# Substitutions in a minibinder against a bacterial nucleotidyl transferase domain protein

The target is a bacterial polymerase nucleotidyl transferase domain-containing protein.

Target sequence: MSIMSDMFKKAVLQKLQEHREALRQVYGVQSLILFGSVARSTANPTSNVDLFVTFAEPATFDQYMNLKFHLEDLLQCSVDLVTKGAVRPHIMPKIEREGVHAA

Starting binder sequence: MASFREEVLNRFLRYLEERSPESGVPPEMLEKLAEEVAEEARKVSSISDLAFPLFEFLQNLKSDDPDIDTSAIDKAMRFAYDFLKELEASQ

Computed backbone of the complex, before any changes:
């Protein structure tokens, strides 16, 4: 685990928290949980940022993709955006164990 | 006069030819998507009614297949979404 990976994790979390109000008001985000290699501080240059999202109301395809594009622009990385309905059963415990609340 | 389903399929096949090399979507995923576009286009008569079933299909792939690459599904979601936007813009 590198100092660089830990700094990246902190930067991602800080950026998401700074934009929490816009994420809620514009994109309907109820919560975002960071998980995966960034959350574990093991990310490498090819790692995506894995985010588990809960929307205040069921999202349309437009709303989902608009949020994804916004997050990728905000973070300047590829974002794997996962919704509750799309989480496979073996992934949910992983999110619960290693997830870090980001917004 | 071509049916809605025929028009959607013809447009999707052209979209595949033009966009798939640069999409990063695995060929098997593009095949699954083409099959689903064809199936859903049979059930509806408008582009706005096509979007949600495709979204649900793609989201369910993440939960239904333990071996499927979620990054591939993510790229397929972008590919399908961009197709729908092109289809809407041409109306």
């Amino acid at each position: 685990m590198s100092i660089m990976s830990d700094m990246f994790k902190k930067a991602v979390l800080q950026k998401l928290q700074e934009h929490r109000e816009a994420l809620r008001q514009v994109y309907g985000v109820q919560s975002l949980i960071l998980f995966g290699s960034v959350a574990r501080s093991t990310a490498n240059p090819t790692s995506n940022v894995d985010l588990f999202v809960t929307f205040a109301e069921p999202a349309t395809f437009d709303q989902y993709m608009n949020l994804k594009f916004h997050l990728e622009d905000l973070l300047q990385c590829s974002v794997d955006l996962v919704t509750k309905g799309a989480v496979r059963p073996h992934i949910m415990p992983k999110i619960e164990r290693e997830g870090v609340h980001a917004a | 006069m071509a049916s809605f389903r025929e028009e959607v399929l013809n447009r999707f096949l052209r979209y595949l030819e033009e966009r798939s090399p640069e999409s990063g979507v695995p060929p098997e995923m593009l095949e699954k998507l083409a099959e689903e576009v064809a199936e859903e286009a049979r059930k509806v008569s408008s582009i706005s009614d096509l979007a949600f079933p495709l979204f649900e299909f793609l989201q369910n792939l993440k939960s239904d297949d333990p071996d499927i690459d979620t990054s591939a599904i993510d790229k397929a979601m972008r590919f399908a979404y961009d197709f729908l936007k092109e289809l809407e813009a041409s109306q």

All structures and outcomes here come from computation and, though plausible, have not been checked by experiment.

## Helix 4 and the end of helix 3

Round 1 makes the substitution Asp74Asn in binder helix 4, and predicted affinity falls sharply. Asp74 forms a salt bridge with target Lys68, although the target's acidic Glu72 and Asp80 lie nearby. With Asn, the model finds no reliable binding position. The two side chains are similar in size, so the charge is probably what matters. The starting design remains the parent.

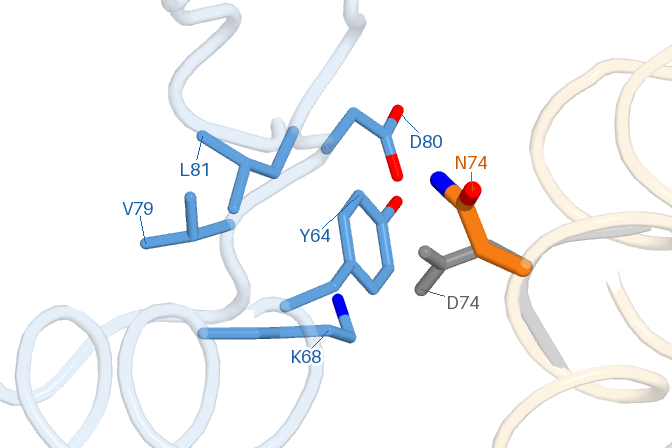
Asp74Asn overlaid on the parent's pose near target Lys68 and Asp80, with the old side chain gray, the new one orange and target residues blue. Only one of the repeated predictions is pictured each time, with dashes for its possible hydrogen bonds; some don't hold up in repeat predictions, and the text doesn't count them.

In round 2, Tyr81Arg in the same helix gives a much poorer predicted binder. Tyr81 lies against target Phe61, Asp62, Met65 and Phe69 and hydrogen-bonds to Asp62. Arg could in principle pair with that acid, yet the complex becomes uncertain, suggesting that this largely nonpolar patch suits a ring better than a flexible cation.

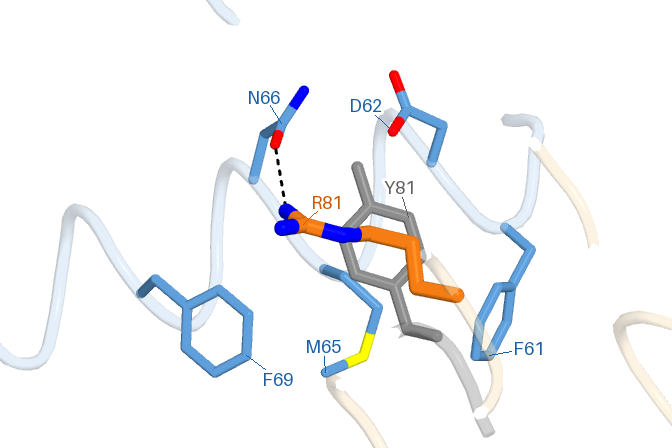
Tyr81Arg beside target Phe61, Asp62, Met65 and Phe69.

Lys62Leu/Lys85Asn, in round 3, is expected to hurt. In helix 3, Lys62 hydrogen-bonds to the backbone of target Leu81 and, through its own backbone, to Arg88; Leu only grazes target Val82 and Arg88. In helix 4, Asn85 gives up a salt bridge with target Asp62. Binder Gln59 also loses its hydrogen bond to target Thr83, and new packing elsewhere apparently fails to offset these losses.

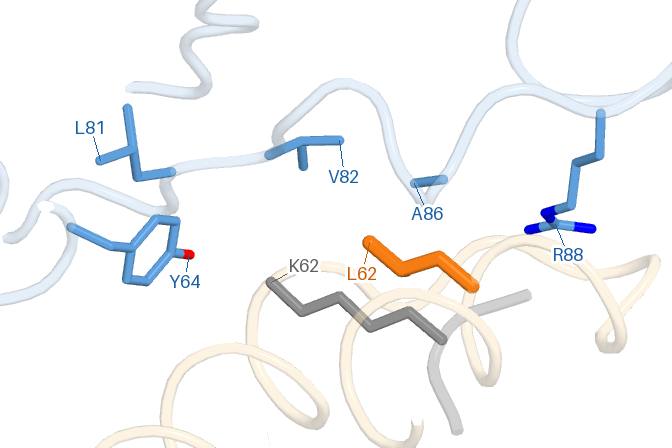
Lys62Leu near target Leu81, Val82 and Arg88.

Round 4 tests Ser63Ala in helix 3, leaving predicted affinity essentially unchanged. Ala keeps the contact with target Arg88 and adds Ala86, while the backbones of binder Lys62 and Asp65 lose their hydrogen bonds to Arg88. The effects may cancel, and the substitution is not kept.

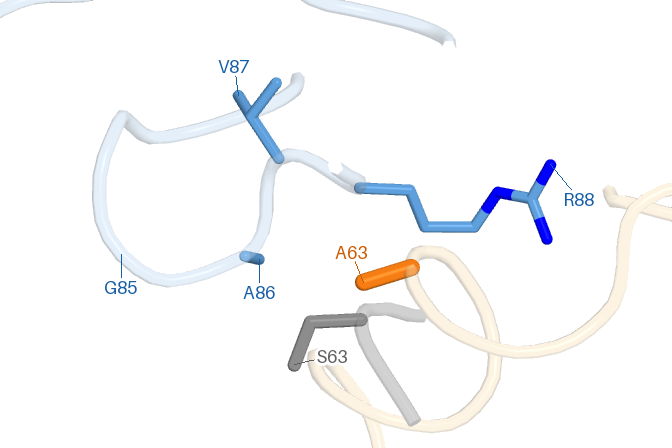
Ser63Ala beside target Ala86 and Arg88.

With Lys62Arg/Asp65Asn/Met77Val in round 5, predicted affinity drops steeply. In the parent, Lys62 and the loop residue Asp65 bond to target Arg88 through their backbones, and Met77 in helix 4 rests on target Tyr64. The variant cannot be placed reliably. Val is shorter than Met and less suited to a helix, but its share of the loss is unknown.

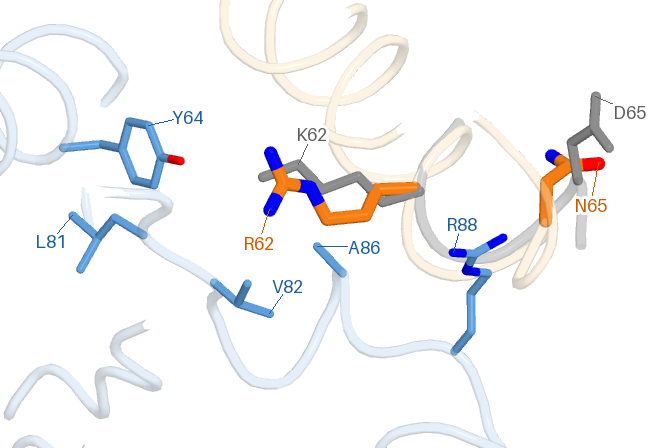
Lys62Arg/Asp65Asn overlaid on the parent's pose near target Leu81 and Arg88.

## Around target Phe61 and the Ala86 edge

Tyr81Phe, in round 6, is about as good a predicted binder as the parent, which stays in place. Phe retains the contacts with target Phe61, Asp62, Met65 and Phe69 without the hydrogen bond, and binder Ala80 now meets Phe61. Set beside Tyr81Arg, this suggests that the ring matters and the hydroxyl is dispensable.

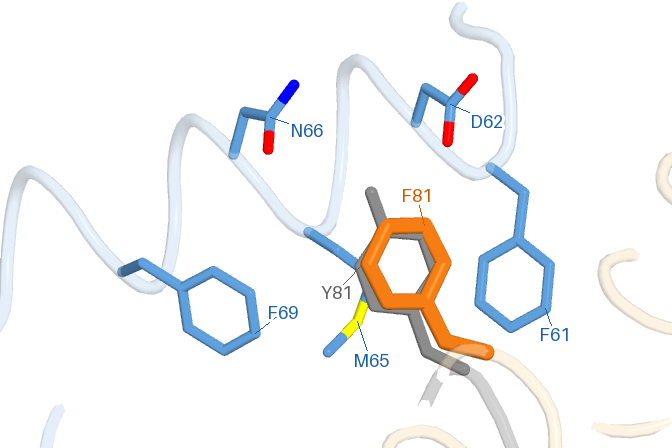
Tyr81Phe beside target Phe61, Asp62, Met65 and Phe69.

Round 7 combines Phe55Val/Asp65Pro/Thr70Lys and is expected to hurt badly. Phe55 in helix 3 normally covers target Thr60, Phe61 and Tyr64, while Asp65 bonds to target Arg88 and Thr70 in helix 4 brushes it. No dependable complex emerges. Lost aromatic surface and a loop constrained by proline are both plausible causes.

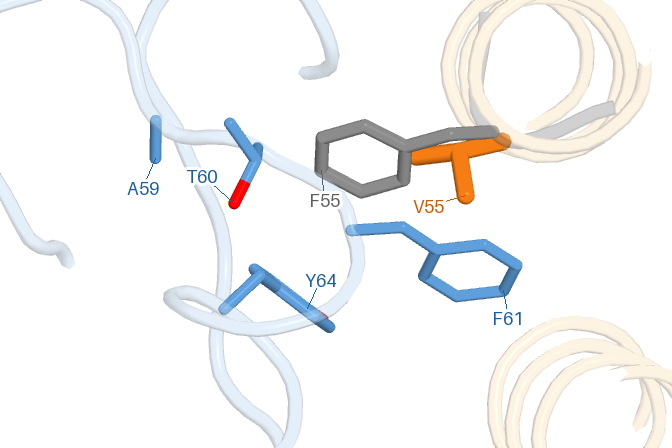
Phe55Val overlaid on the parent's pose near target Thr60, Phe61 and Tyr64.

In round 8, Ala51Ile in helix 3 yields a poorer predicted binder. Ala51 scarcely reaches target Phe61, whereas Ile sits against it. Added nonpolar contact would ordinarily be favorable, so the contacts do not explain the decline.

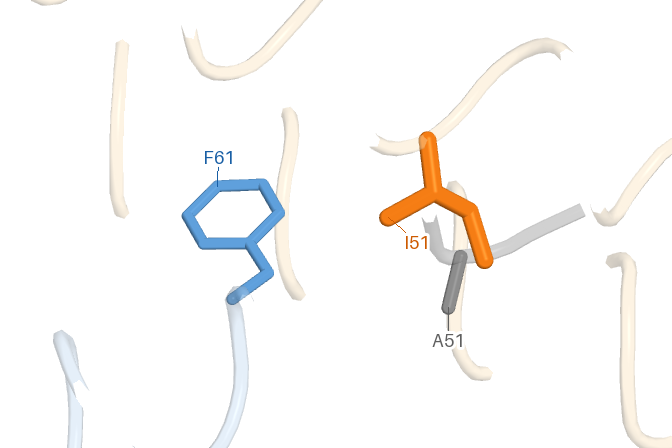
Ala51Ile next to target Phe61.

Round 9 introduces Leu61Val/Lys62Ala/Ser63Ala in helix 3, and predicted affinity rises. Binder position 61 has no lasting target contact before or after. Both alanines settle against target Ala86 and binder Met77 gains target Phe61, although the hydrogen bonds from binder Lys62 and Asp65 disappear. Small side chains may fit this edge more closely, but no single substitution can be credited. This variant becomes the parent.

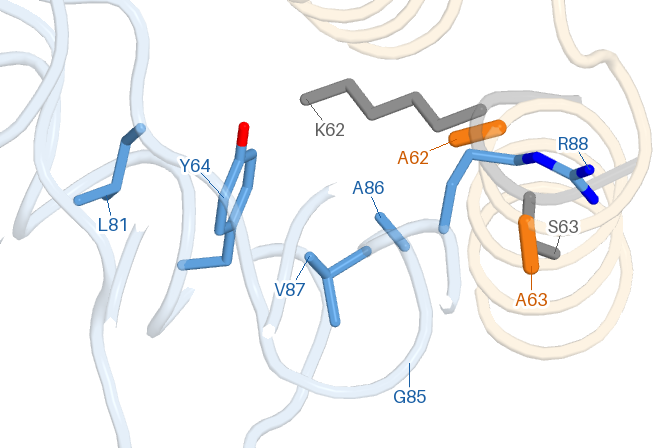
Lys62Ala/Ser63Ala near target Leu81, Ala86 and Arg88.

## The nonpolar core and its charged border

Phe55Arg/Arg78Tyr/Tyr81Lys, in round 10, is a far poorer predicted binder, with no well-defined position on the target. Two rings that contact target Phe61 become cations, which are probably costly to bury. Also removed is Arg78 in helix 4, which lies on target Met65 and pairs with Glu72.

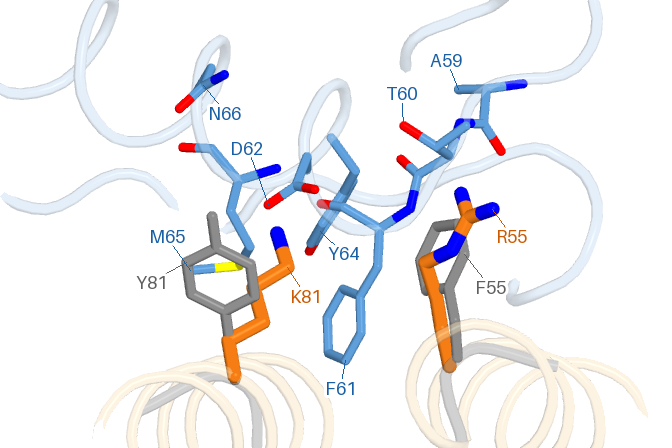
Phe55Arg/Tyr81Lys overlaid on the parent's pose near target Phe61, Asp62, Tyr64 and Met65.

Round 11 makes Met77Phe alone, and predicted affinity falls heavily. Met77 fits against target Phe61 and Tyr64, but with Phe the model no longer settles on a complex. Hydrophobicity seems insufficient here: a rigid ring may not fit where a flexible chain does.

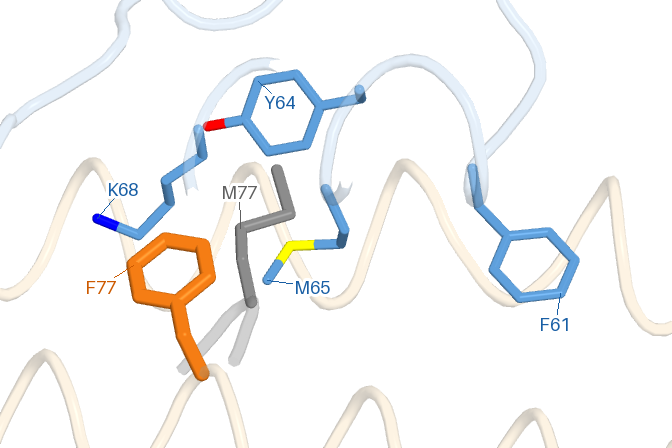
Met77Phe beside target Phe61, Tyr64, Met65 and Lys68.

In round 12, Ala51Ile/Asp74Tyr/Arg78Ser is expected to hurt greatly. It removes the binder's salt-bridge partners for target Lys68 and Glu72 and adds bulk near Phe61, leaving the binding position unresolved. The result is consistent with the earlier single substitutions at binder positions 51 and 74.

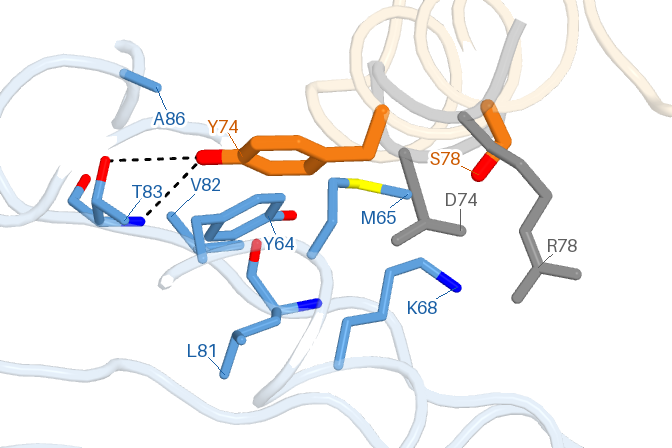
Asp74Tyr/Arg78Ser near target Tyr64, Met65 and Lys68.

Phe55Ile/Ala80Gly/Lys85Met brings a large fall in predicted affinity in round 13. The parent's Phe55 and Ala80 both contact target Phe61, and its Lys85 pairs with target Asp62. The variant has no trustworthy placement, perhaps because it sheds packing and a charge pair while Gly loosens helix 4.

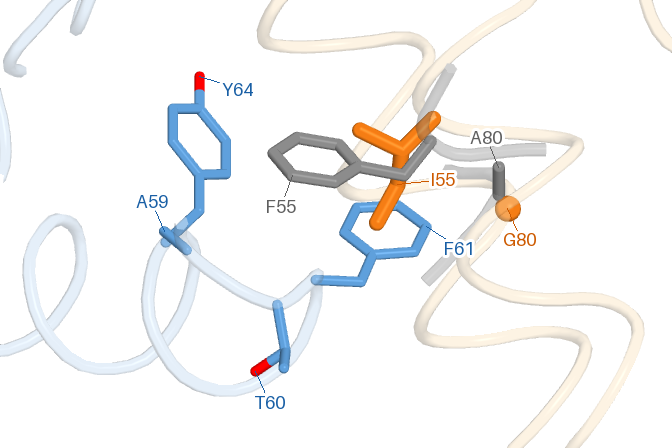
Phe55Ile/Ala80Gly overlaid on the parent's pose near target Thr60, Phe61 and Tyr64.

Round 14, Phe55Val/Ala62Gln/Leu84Glu, produces a much poorer predicted binder whose docking is uncertain. Binder Phe55 and Leu84, the latter in helix 4, both touch target Phe61, so shrinking one and charging the other probably spoils that ring's nonpolar surroundings. Gln62 may also crowd target Ala86.

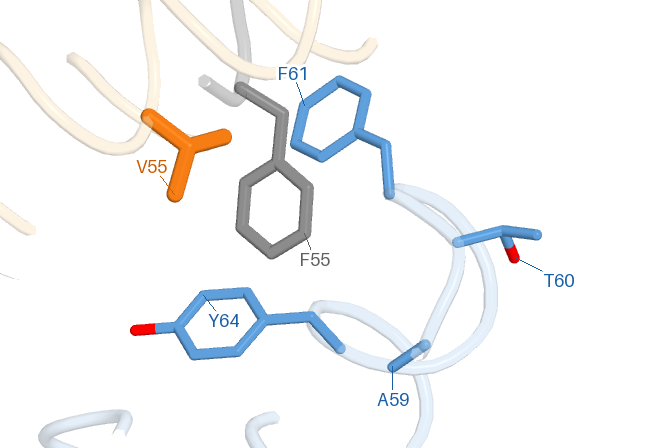
Phe55Val beside target Thr60, Phe61 and Tyr64.

With Ala51Trp/Pro66Glu in round 15, predicted affinity falls. Trp51 makes fuller contact with target Phe61, and binder Asp74 gains a hydrogen bond to the backbone of target Leu81. Binder loop position 66 skims target Arg88 and His90 either way. These contacts leave the loss unexplained, though it echoes Ala51Ile.

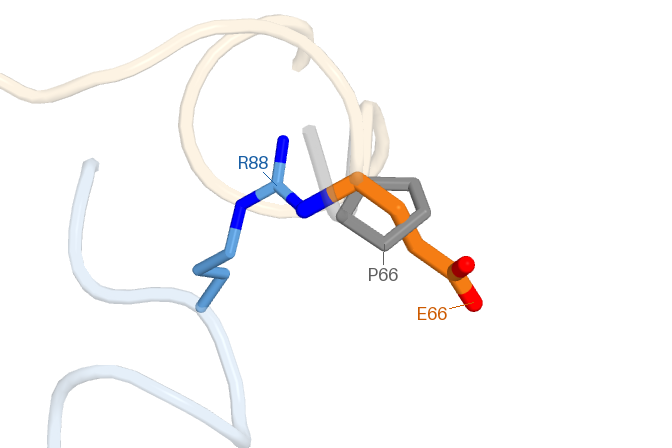
Pro66Glu near target Arg88.

Round 16 tests Phe55Leu/Asp65Tyr, which is expected to hurt severely. In this parent Asp65 hardly touches target Arg88, whereas Phe55 spans target Thr60, Phe61 and Tyr64. The variant yields no reliable complex. Loss of the ring is the likelier cause, but an effect of Tyr on the loop cannot be excluded.

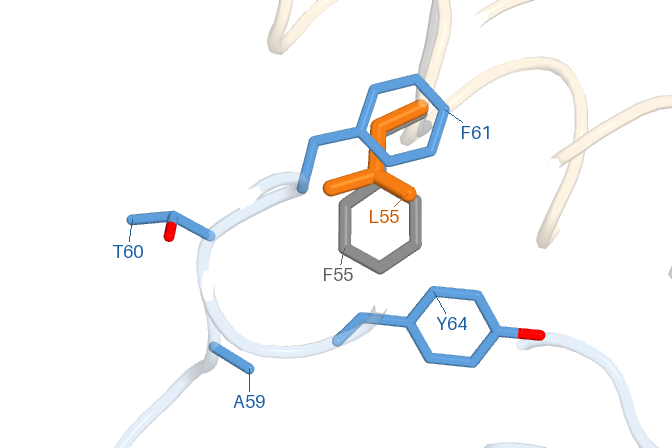
Phe55Leu overlaid on the parent's pose near target Thr60, Phe61 and Tyr64.

## The rim from target Asp80 to Arg88

In round 17, Gln59Glu in helix 3 gives a better predicted binder. Glu keeps the hydrogen bond to target Thr83 and the contact with Ala86, and adds Gly85; binder Thr70 also gains target Phe35. A carboxylate may accept the hydrogen bond more strongly than the amide does. Glu59 is carried forward.

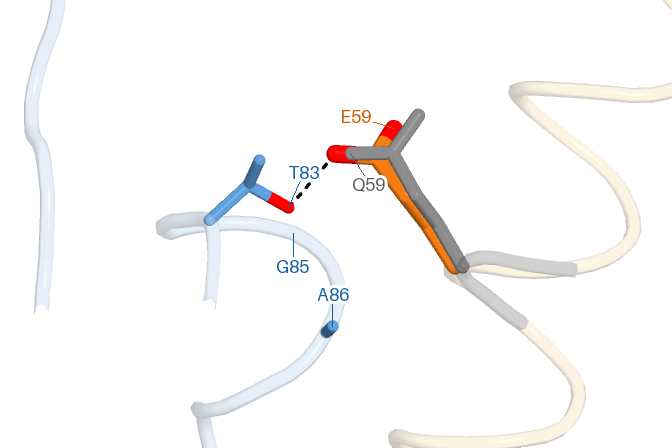
Gln59Glu beside target Thr83, Gly85 and Ala86.

Round 18 adds Asp64Asn/Thr70Ser, and predicted affinity rises. In helix 3, Asp64 has no lasting target contact, while Asn lightly touches target Arg88. Thr70 contacts target Phe35, Val82 and Ile91 and hydrogen-bonds to Asp50, whereas Ser merely grazes target Asp80. Binder Ala62 gains a backbone hydrogen bond to target Arg88, and binder Asp74 loses packing against target Lys68 and Asp80 but keeps its salt bridge. Reduced repulsion between acids may contribute, although the contacts do not clearly explain the gain. Both substitutions are kept.

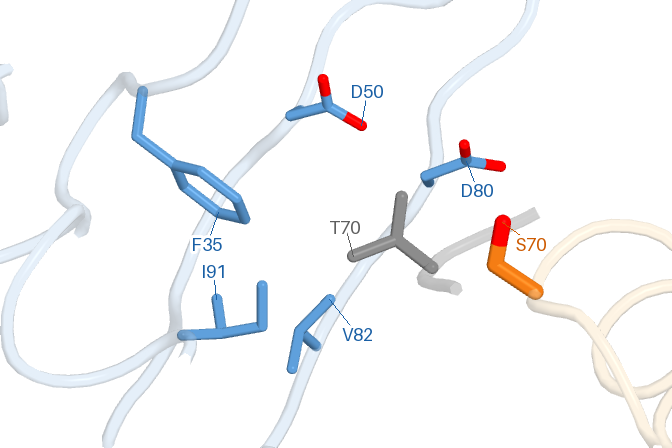
Thr70Ser near target Phe35, Asp50, Asp80, Val82 and Ile91.

## The whole interface

The best design carries Gln59Glu/Leu61Val/Lys62Ala/Ser63Ala/Asp64Asn/Thr70Ser. It is a far better predicted binder than the start, and its interface is modelled with confidence.

Final binder sequence: MASFREEVLNRFLRYLEERSPESGVPPEMLEKLAEEVAEEARKVSSISDLAFPLFEFLENVAANDPDIDSSAIDKAMRFAYDFLKELEASQ

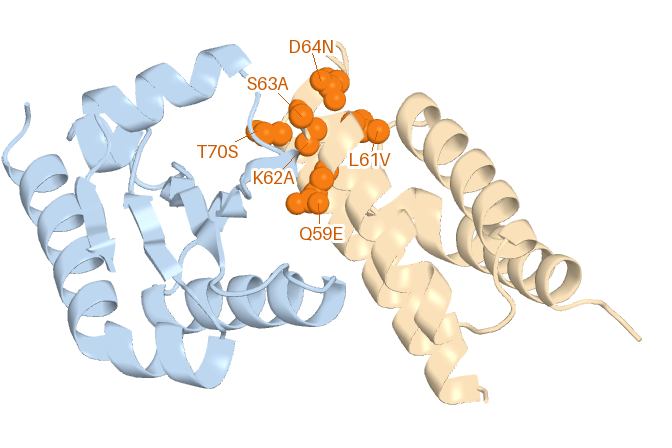
The final complex, with the target pale blue, the binder pale orange and side chains that differ from the start as orange spheres.

The predictions favor a nonpolar core of binder Phe55, Met77, Ala80, Tyr81 and Leu84 around target Phe61 and its neighbors. Position 81 accepts either Tyr or Phe, and position 77 prefers flexible Met to Phe. Phe55 appears worth keeping, although it is only ever replaced alongside other residues.

Around that core, they favor Asp74 opposite target Lys68, Glu59 opposite target Thr83 and, as part of a combined change, alanines at 62 and 63 against target Ala86. Val61, Asn64, Ser70 and the salt bridge from Lys85 to target Asp62 likewise have support only from combined substitutions. The changes to avoid are placing charge in the core, neutralizing Asp74 and enlarging Ala51, where extra contact comes with lower predicted affinity.